Biochemist: The target is a bacterial VWFA domain-containing protein: MRYKSVLLVSMCIITSSLTFNACKDGNANGTKTEASLLGKKFITAQNLNISILLDLSDRIDPKRNPSPSMEFYRRDLGYIESISNAFEGHLRSKPIIKINDQIQVYFEPEPLNAEINSLAKKLRLSFSKNNLTKESIKKMSTQFTSISEQIYKLAINDKKYLGADIWGFFKNKVKDYCIKPDHRNILFILTDGYMFHEDSKFMEGNRSSYLTSPLIKALKLQSSEYCNLIKEKGYGFVKATEGLTNLEVVILGINPAKGNPFEGDVINAFWTNWLQSMNVKGPITKPMSADLPSNLDPVIQKYINY
The starting design is a 66-residue minibinder: MTREEIEAMTEGELADRVVLMIKERAAAEGRVLTEAEVEAKFAPYQDIFLSDDEDVKRRFRERFPD

Structure prediction before any mutation:
């Protein structure tokens, strides 16, 4: 009888540790792991396949989502610039004979606006020794900044676009669009962290295909008990697919609604647990917050060029 | 190669000529290089590339004076 009580205490400790890990951001070994990766940078750089999924929902409209500092669509443009500059640095760090690298922009669903879709085609680029020159690199960098700004300006005024279907993208498209054999595949998702689209709205037990402020409130995830509730109730996103072992995913621009000090942590837990459940490669890094581009640029550079 | 031949080639074609030279030298020594060995032997020539077109061709001619 005494030994049963000791075992129960040990099991509670283990449960608490698992809950804590599910709700944590980063880890204590991050510096050691980063130094180890930097010490391995003389290993031949892999071919890079970068996909950027843009959430063109009304979150980008300054009239609907004002910011006291930099407008959210301008932050997105800064992130795109950082990603394209890091991609350029990657191309320049490789022997020209090894170049086989891609960078592309996607939407889901694609807007009905033909002008946006025509512009996006200019942001789907593949490089080899046969087209990589000083000129083509400069053209790529210029096009990513200029054309992305045009896309956002058109998208802000697109009243017919009902929202991004990120869950549906993972279900139906991510493997074919974002995963290329013999490449390091990175998907950047530029979004505020809420997930909702009418075509992908459903519940499966305690899991949902969506995450909104009303749902966070309905699940009682507005207190310090959010970690325990998520773990005990199994709250999270419905798994959209599996076997994403050759894909890295980075979420940029997370912007929790005011009034719940835990909302950012809840969003991070939903995304982290969901991506892990689909076997996404590597840890999610701090760039999940909607920070100024100047603060995230070194993080993005390190992440792409490790 | 003649100057006119170099001026007519793309950077990718010039890079292929460097690889060909590397492989031919190894073959003369009775060796077949791995892809990694070719990459290592190419590294000293990488500074020829990804510059203005005229500089690329000038640097190639300087490295391979024929």
């Amino acid at each position: 009888m005494r030994y049963k009580s000791v075992l129960l205490v040990s099991m509670c400790i283990i449960t608490s540790s698992l809950t804590f890990n599910a709700c944590k951001d980063g880890n204590a070994n991050g510096t050691k792991t980063e130094a180890s990766l930097l010490g391995k940078k003389f290993i031949t750089a892999q071919n890079l396949n970068i996909s950027i999924l843009l959430d063109l929902s009304d979150r980008i409209d300054p009239k609907r989502n004002p910011s006291p500092s930099m407008e959210f669509y301008r932050r997105d443009l800064g992130y795109i610039e950082s990603i394209s500059n890091a991609f350029e640095g990657h191309l320049r760090s490789k022997p020209i004979i090894k170049i086989n690298d891609q960078i592309q922009v996607y939407f889901e669903p694609e807007p009905l606006n033909a002008e946006i879709n025509s512009l996006a085609k200019k942001l789907r680029l593949s490089f080899s020794k046969n087209n990589l020159t000083k000129e083509s690199i400069k053209k790529m960098s210029t096009q990513f900044t200029s054309i992305s700004e045009q896309i956002y300006k058109l998208a802000i005024n697109d009243k017919k676009y009902l929202g991004a279907d990120i869950w549906g993208f993972f279900k139906n498209k991510v493997k074919d669009y974002c995963i290329k054999p013999d490449h390091r595949n990175i998907l950047f998702i530029l979004t505020d962290g809420y997930m909702f689209h009418e075509d992908s709205k459903f519940m499966e037990g305690n899991r949902s295909s969506y995450l909104t402020s009303p749902l966070i409130k309905a699940l009682k995830l507005q207190s310090s008990e959010y970690c325990n509730l998520i773990k005990e109730k199994g709250y999270g996103f419905v798994k959209a697919t599996e076997g994403l072992t050759n894909l890295e995913v980075v979420i940029l621009g997370i912007n929790p609604a005011k009034g719940n000090p835990f909302e950012g942590d809840v969003i991070n837990a939903f995304w982290t647990n969901w991506l892990q459940s689909m076997n996404v490669k590597g840890p999610i890094t701090k760039p999940m917050s909607a920070d100024l581009p100047s603060n995230l640029d070194p993080v993005i550079q390190k992440y792409i060029n490790y | 190669m003649t100057r006119e031949e170099i001026e007519a080639m793309t950077e990718g074609e010039l890079a292929d000529r460097v690889v060909l030279m590397i492989k031919e030298r190894a073959a003369a020594e009775g060796r077949v290089l791995t892809e990694a060995e070719v990459e290592a032997k190419f590294a000293p020539y990488q500074d020829i590339f990804l510059s203005d077109d005229e500089d690329v061709k000038r640097r190639f001619r300087e490295r391979f004076p024929d």
How does it sit?

Structural biologist: Every structure and binding outcome here is a computer prediction, not a measurement. The binder's second and third helices and the following loop cover two target stretches, Lys94 to Lys98 and Lys129 to Ile137. Its Val19, Phe42 and Phe49 gather around the target's Ile96 and Ile97, while its acidic side chains pair with nearby lysines. Residues numbered above 66 are always the target's.

Biochemist: E35Q changes the third-helix glutamate that forms a salt bridge with Lys98. True or false: it would favor binding.

Structural biologist: False; it is predicted to disfavor binding heavily. No reliable binding mode emerges. Glutamine keeps the size but loses the charge, so the attraction to Lys98 probably matters.

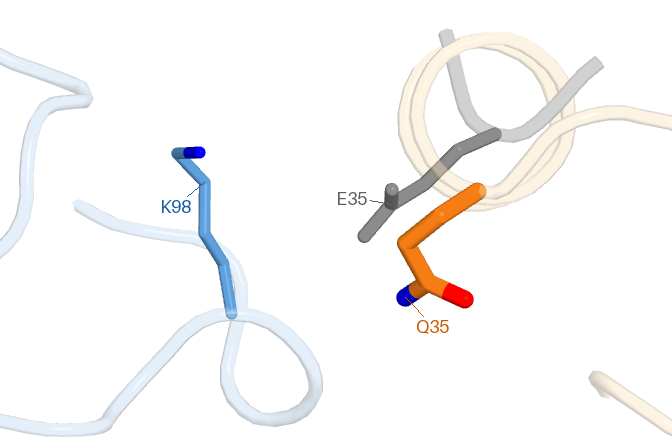
Binder swap E35Q beside Lys98, with the old side chain gray, the new one orange and target residues blue. Only one of the repeated predictions is pictured each time, with dashes for its possible hydrogen bonds; a bond that most other predictions lack is treated as absent in the text.

Biochemist: In the loop, Leu50 rests against Leu132, Thr133 and Ile137, and Ser51 grazes Lys134. Is the interaction likely to be reinforced by L50M/S51L?

Structural biologist: No, likely badly undermined, with the binder's placement uncertain. Methionine is more flexible and leucine bulkier than what each replaces, but their effects can't be separated.

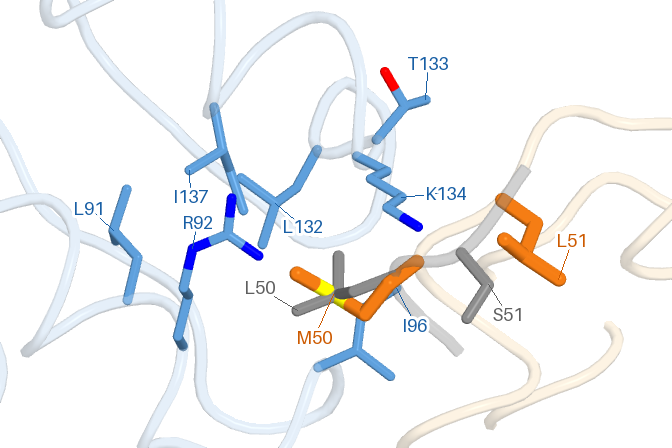
L50M/S51L near Leu132, Thr133, Lys134 and Ile137.

Biochemist: Phe42 lies against Ile96 and Ile97, and Asp52 pairs with Lys134. Evaluate F42Y/D52M: better binder, worse, or equivalent?

Structural biologist: A far worse predicted binder, with no trustworthy complex. A hydroxyl could be awkward beside the isoleucines, and methionine can't form the salt bridge. Either might be responsible.

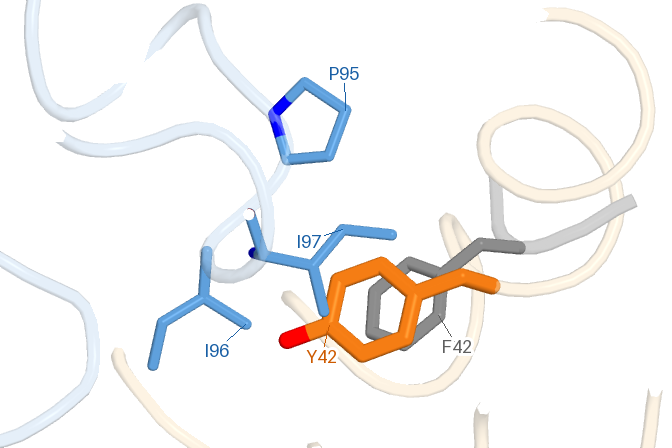
F42Y overlaid on the parent's pose, with Pro95, Ile96 and Ile97.

Biochemist: Glu11 touches Ile96, and Gln46 meets Pro95 while hydrogen bonding to Ile96's backbone. Ile6 and Val38 make no lasting target contact. Does I6L/E11L/V38A/Q46D compromise recognition?

Structural biologist: Yes, predicted recognition is severely compromised, and the binder finds no clear position. The shorter aspartate may not reach that backbone, though the other swaps could matter as much.

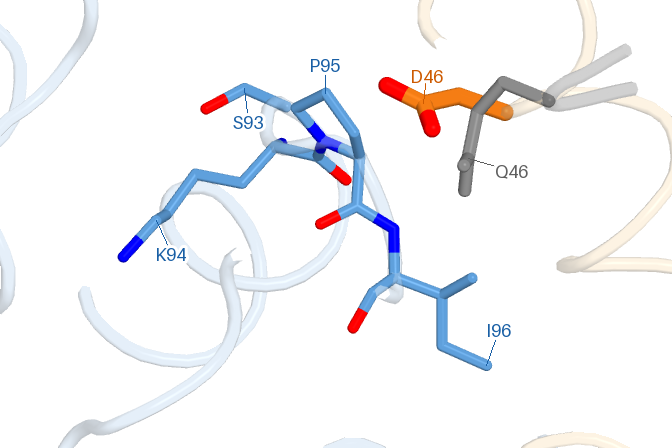
Q46D overlaid on the parent's pose, with Lys94, Pro95 and Ile96.

Biochemist: Ala15 skims Ile96 and Ile97, Asp16 pairs with Lys129, and Leu50 and Asp52 make the loop's contacts. With A15F/D16W/L50D/D52E, does the binder become less sticky?

Structural biologist: Yes, much less sticky in the prediction, without a dependable arrangement. Plausible causes include crowding by the rings, losing Lys129's partner and putting a charge against a greasy patch.

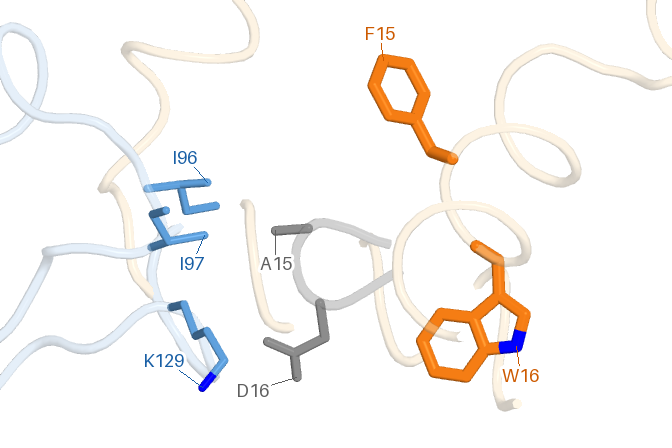
A15F/D16W overlaid on the parent's pose, with Ile96, Ile97 and Lys129.

Biochemist: Glu39 leans on Lys98, and Leu50 on the patch around Leu132. Is E39V/L50F worse at binding than the parent sequence?

Structural biologist: Yes, it is predicted to be worse, and the binder shifts. Val39 contacts Pro95 and Lys98, while Phe50 meets Ile96, Leu132 and Ile137. Gln46 gains a hydrogen bond to Lys94's backbone, but Asp52 loses its bridge to Lys134. The new packing may not repay the weaker charge pairing.

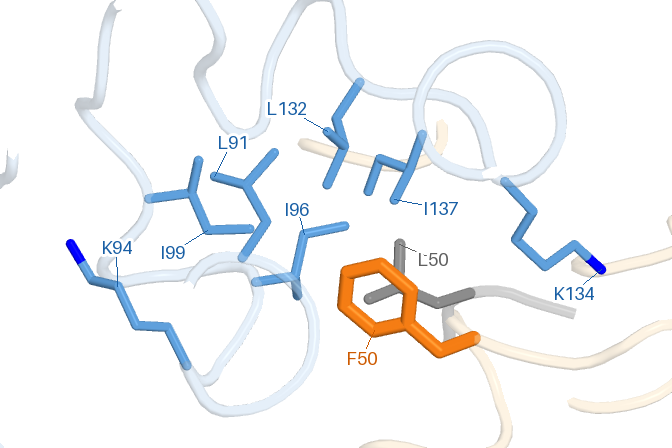
L50F near Ile96, Leu132, Lys134 and Ile137.

Biochemist: F42L/S51F replaces the ring against Ile96 and Ile97 and the serine near Lys134. True or false: it would favor binding.

Structural biologist: False; computed binding falls sharply, and the docking is unresolved. Leucine may cover the isoleucines less well, or the loop may dislike bulk at 51, which would also fit the S51L variant.

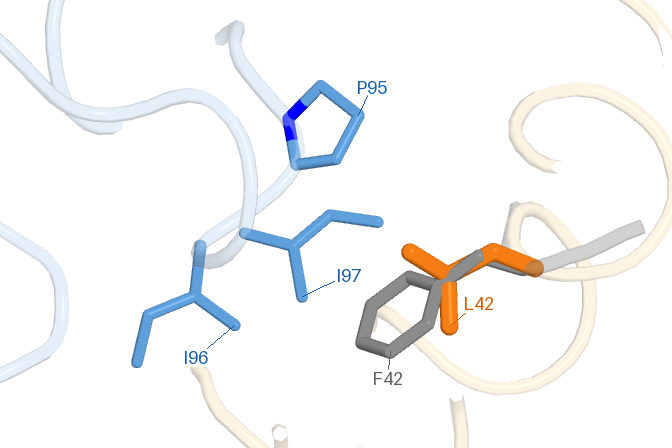
F42L overlaid on the parent's pose, with Pro95, Ile96 and Ile97.

Biochemist: Ala15 and Phe42 face the isoleucines, while Glu35 and Glu39 contact Lys98. Is the interaction likely to be reinforced by A15W/E35D/E39A/F42A?

Structural biologist: No, likely greatly undermined, with no credible placement. One of Lys98's acidic neighbors shortens, the other vanishes, the ring at 42 goes and a large one arrives at 15. No single swap can be blamed.

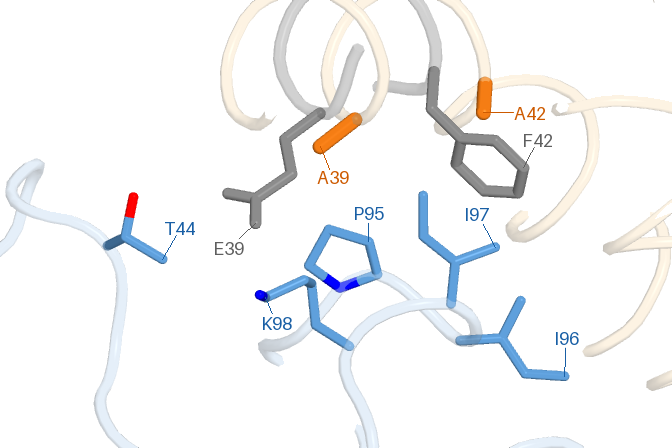
E39A/F42A overlaid on the parent's pose, with Pro95, Ile96, Ile97 and Lys98.

Biochemist: Arg59, in the fourth helix, has no persistent contact with the target. Evaluate R59A: better, worse, or equivalent?

Structural biologist: Far worse by prediction, with no convincing bound structure. The interface contacts don't explain it. Arg59 might support the binder's own fold.

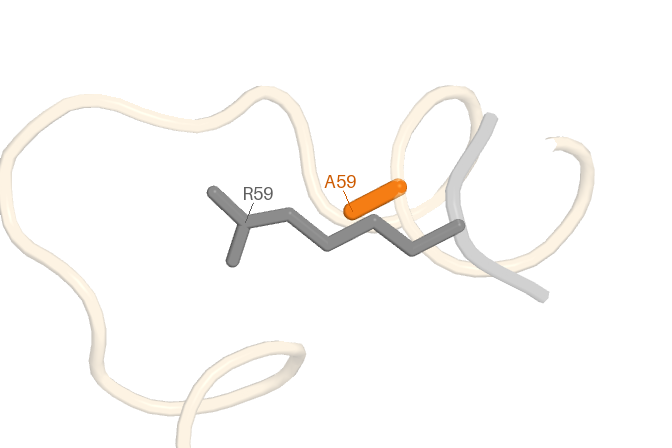
R59A, with no target residue close enough to draw.

Biochemist: Glu11 sits against Ile96, and Phe42 against both isoleucines. Does E11N/F42W compromise recognition?

Structural biologist: No, predicted recognition improves, so this becomes the parent sequence. Trp42 covers Pro95 and Ile97, while Asn11 only brushes Lys129, Asn130 and Thr133. Backbone hydrogen bonds appear from Gln46 to Lys94 and from Ser51 to Lys134, although Leu50 leaves Thr133 and Ile137, and Asp52 nears the like-charged Glu135. The broader ring may suit this nonpolar surface, and removing a charge beside Ile96 may help, but neither swap is isolated.

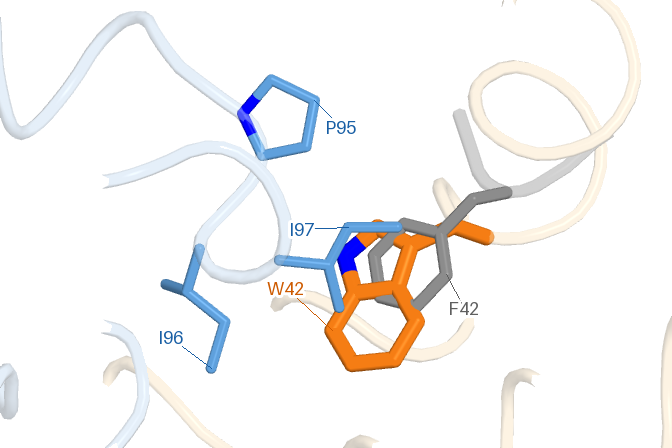
F42W with Pro95, Ile96 and Ile97.

Biochemist: Asp16 still pairs with Lys129, and Asp52 now lies against Glu135. With D16W/D52H, does the binder become less sticky?

Structural biologist: Yes, it is expected to be far less sticky, with no settled orientation. Histidine should ease the repulsion from Glu135, but losing the Lys129 bridge may outweigh that.

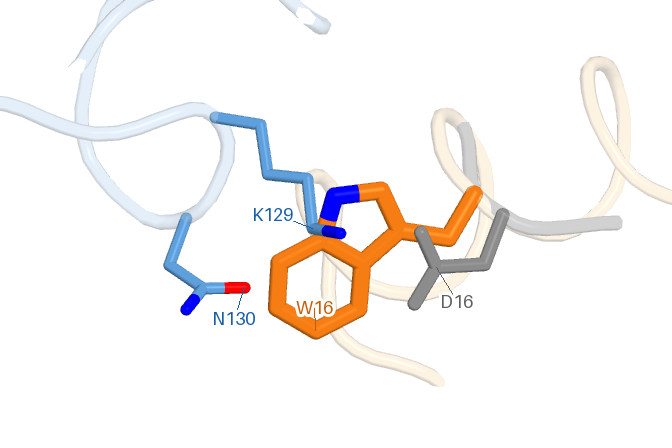
D16W overlaid on the parent's pose, with Lys129 and Asn130.

Biochemist: Ala15 lightly touches Ile97, and Leu50 now rests on Ile96. Is A15V/L50S worse at binding than the parent sequence?

Structural biologist: Yes, it is modelled as worse, and the binder moves. Val15 reaches Ile96 and Lys129, but Ser50 holds no stable contact. Glu39 loses a salt bridge to Lys98, Val19 leaves Ile97 and Trp42 leaves Pro95. I suspect the missing hydrophobic side chain at 50, though valine could contribute.

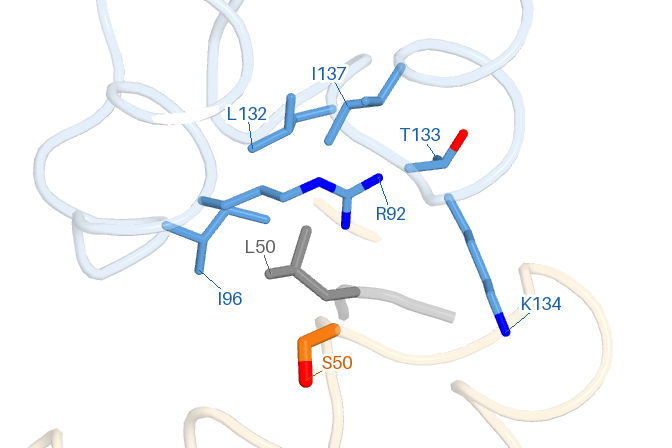
L50S near Ile96, Leu132, Thr133 and Ile137.

Biochemist: D16L changes only Lys129's salt-bridge partner in the second helix. True or false: it would favor binding.

Structural biologist: False; predicted binding drops steeply, leaving no well-defined complex. Leucine is similar in shape but uncharged, which points to the charge pair and fits both variants carrying D16W.

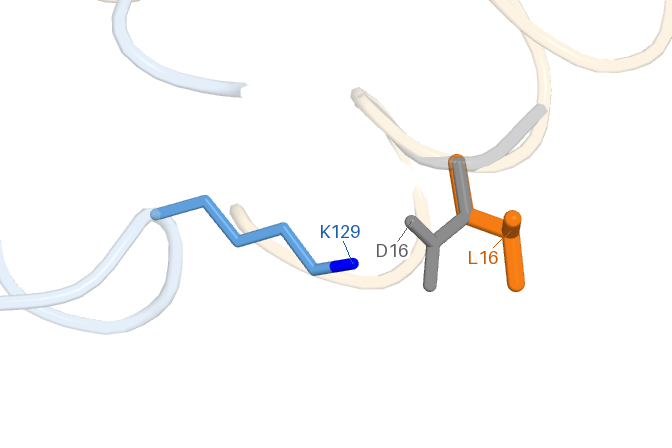
D16L overlaid on the parent's pose, with Lys129.

Biochemist: Next door, Ala15 makes only that glancing contact with Ile97. Is the interaction likely to be reinforced by A15I?

Structural biologist: Yes, likely reinforced, and Ile15 joins the parent sequence. It nestles against Lys129, and Asp52 regains its bridge to Lys134. Val19, Trp42 and Phe49 give up some packing, and Glu54 approaches Glu135. Isoleucine probably fills spare room along the lysine's hydrocarbon stem. Valine and the aromatics came with other swaps, so their own effects are unclear.

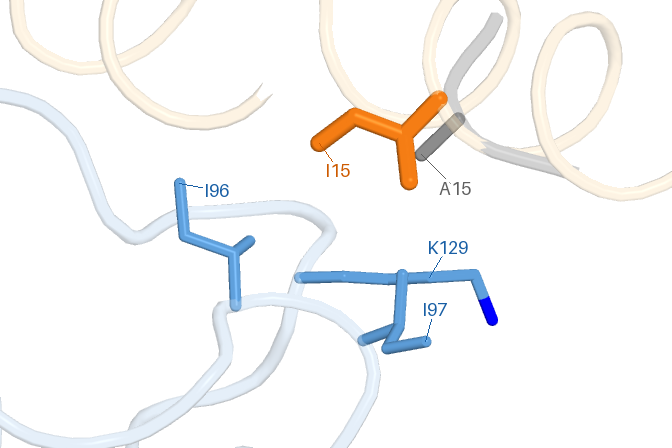
A15I with Ile96, Ile97 and Lys129.

Biochemist: Asn11 grazes Thr133, Gln46 contacts Pro95 and bonds to the backbones of Lys94 and Ile96, Leu50 touches Ile96, and Asp66 has no regular target contact. Evaluate N11Q/Q46E/L50M/D66L: better, worse, or equivalent?

Structural biologist: A better predicted binder, so all four are kept. Gln11 hydrogen bonds to the backbones of Lys129 and Leu132, and Met50 spans Ile96, Leu132, Thr133 and Lys134. Glu46 keeps the Ile96 bond but not the Lys94 one, and Leu66 stays off the interface. Ile15 gains Ile96, while Asp52 and Asp53 move away from Glu135. Longer reach at 11 and 50 may help, but no swap earns sole credit. L50M fared poorly earlier alongside S51L, so context appears to matter.

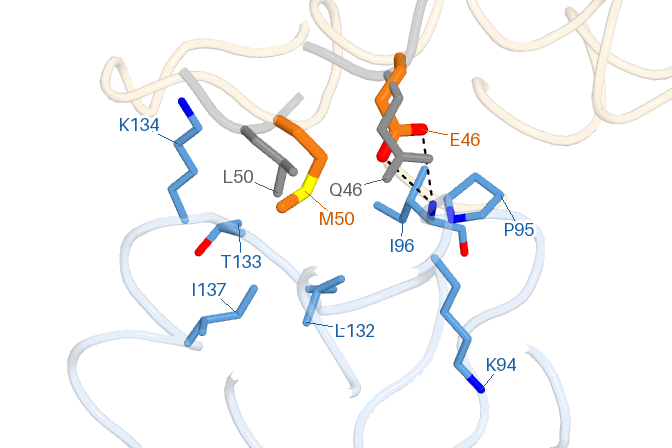
Q46E/L50M with Pro95, Ile96, Leu132, Thr133 and Lys134.

Biochemist: Which design is best overall?

Structural biologist: That last variant, which has a confidently modelled interface and is predicted to bind far better than the start. It carries E11Q/A15I/F42W/Q46E/L50M/D66L: MTREEIEAMTQGELIDRVVLMIKERAAAEGRVLTEAEVEAKWAPYEDIFMSDDEDVKRRFRERFPL

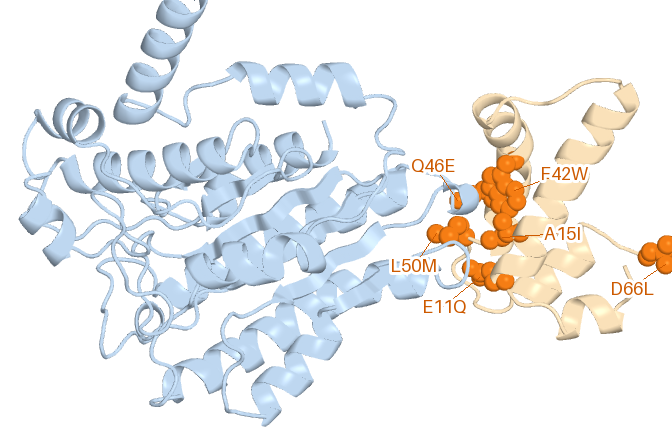
The final complex, with the target pale blue, the binder pale orange and side chains differing from the start as orange spheres.

Biochemist: What does this target want from a binder?

Structural biologist: The predictions favor a hydrophobic center ringed by acids. Around the target's Ile96 and Ile97, that means a large aromatic at binder position 42, isoleucine at 15, phenylalanine at 49 and a flexible nonpolar chain at 50 reaching toward Leu132. At the rim, Asp16 pairs with Lys129, Glu35 and Glu39 with Lys98, and Asp52 with Lys134. Glutamine at 11 and glutamine or glutamate at 46 supply hydrogen bonds to the target's backbone.

Single swaps argue against removing the charge at 16 or 35, or trimming Arg59. Combined swaps argue more tentatively against aromatics at 15, smaller side chains or tyrosine at 42, short polar ones at 50 and bulk at 51. Acids close to Glu135 also look unhelpful, though the best design tolerates Glu54 there.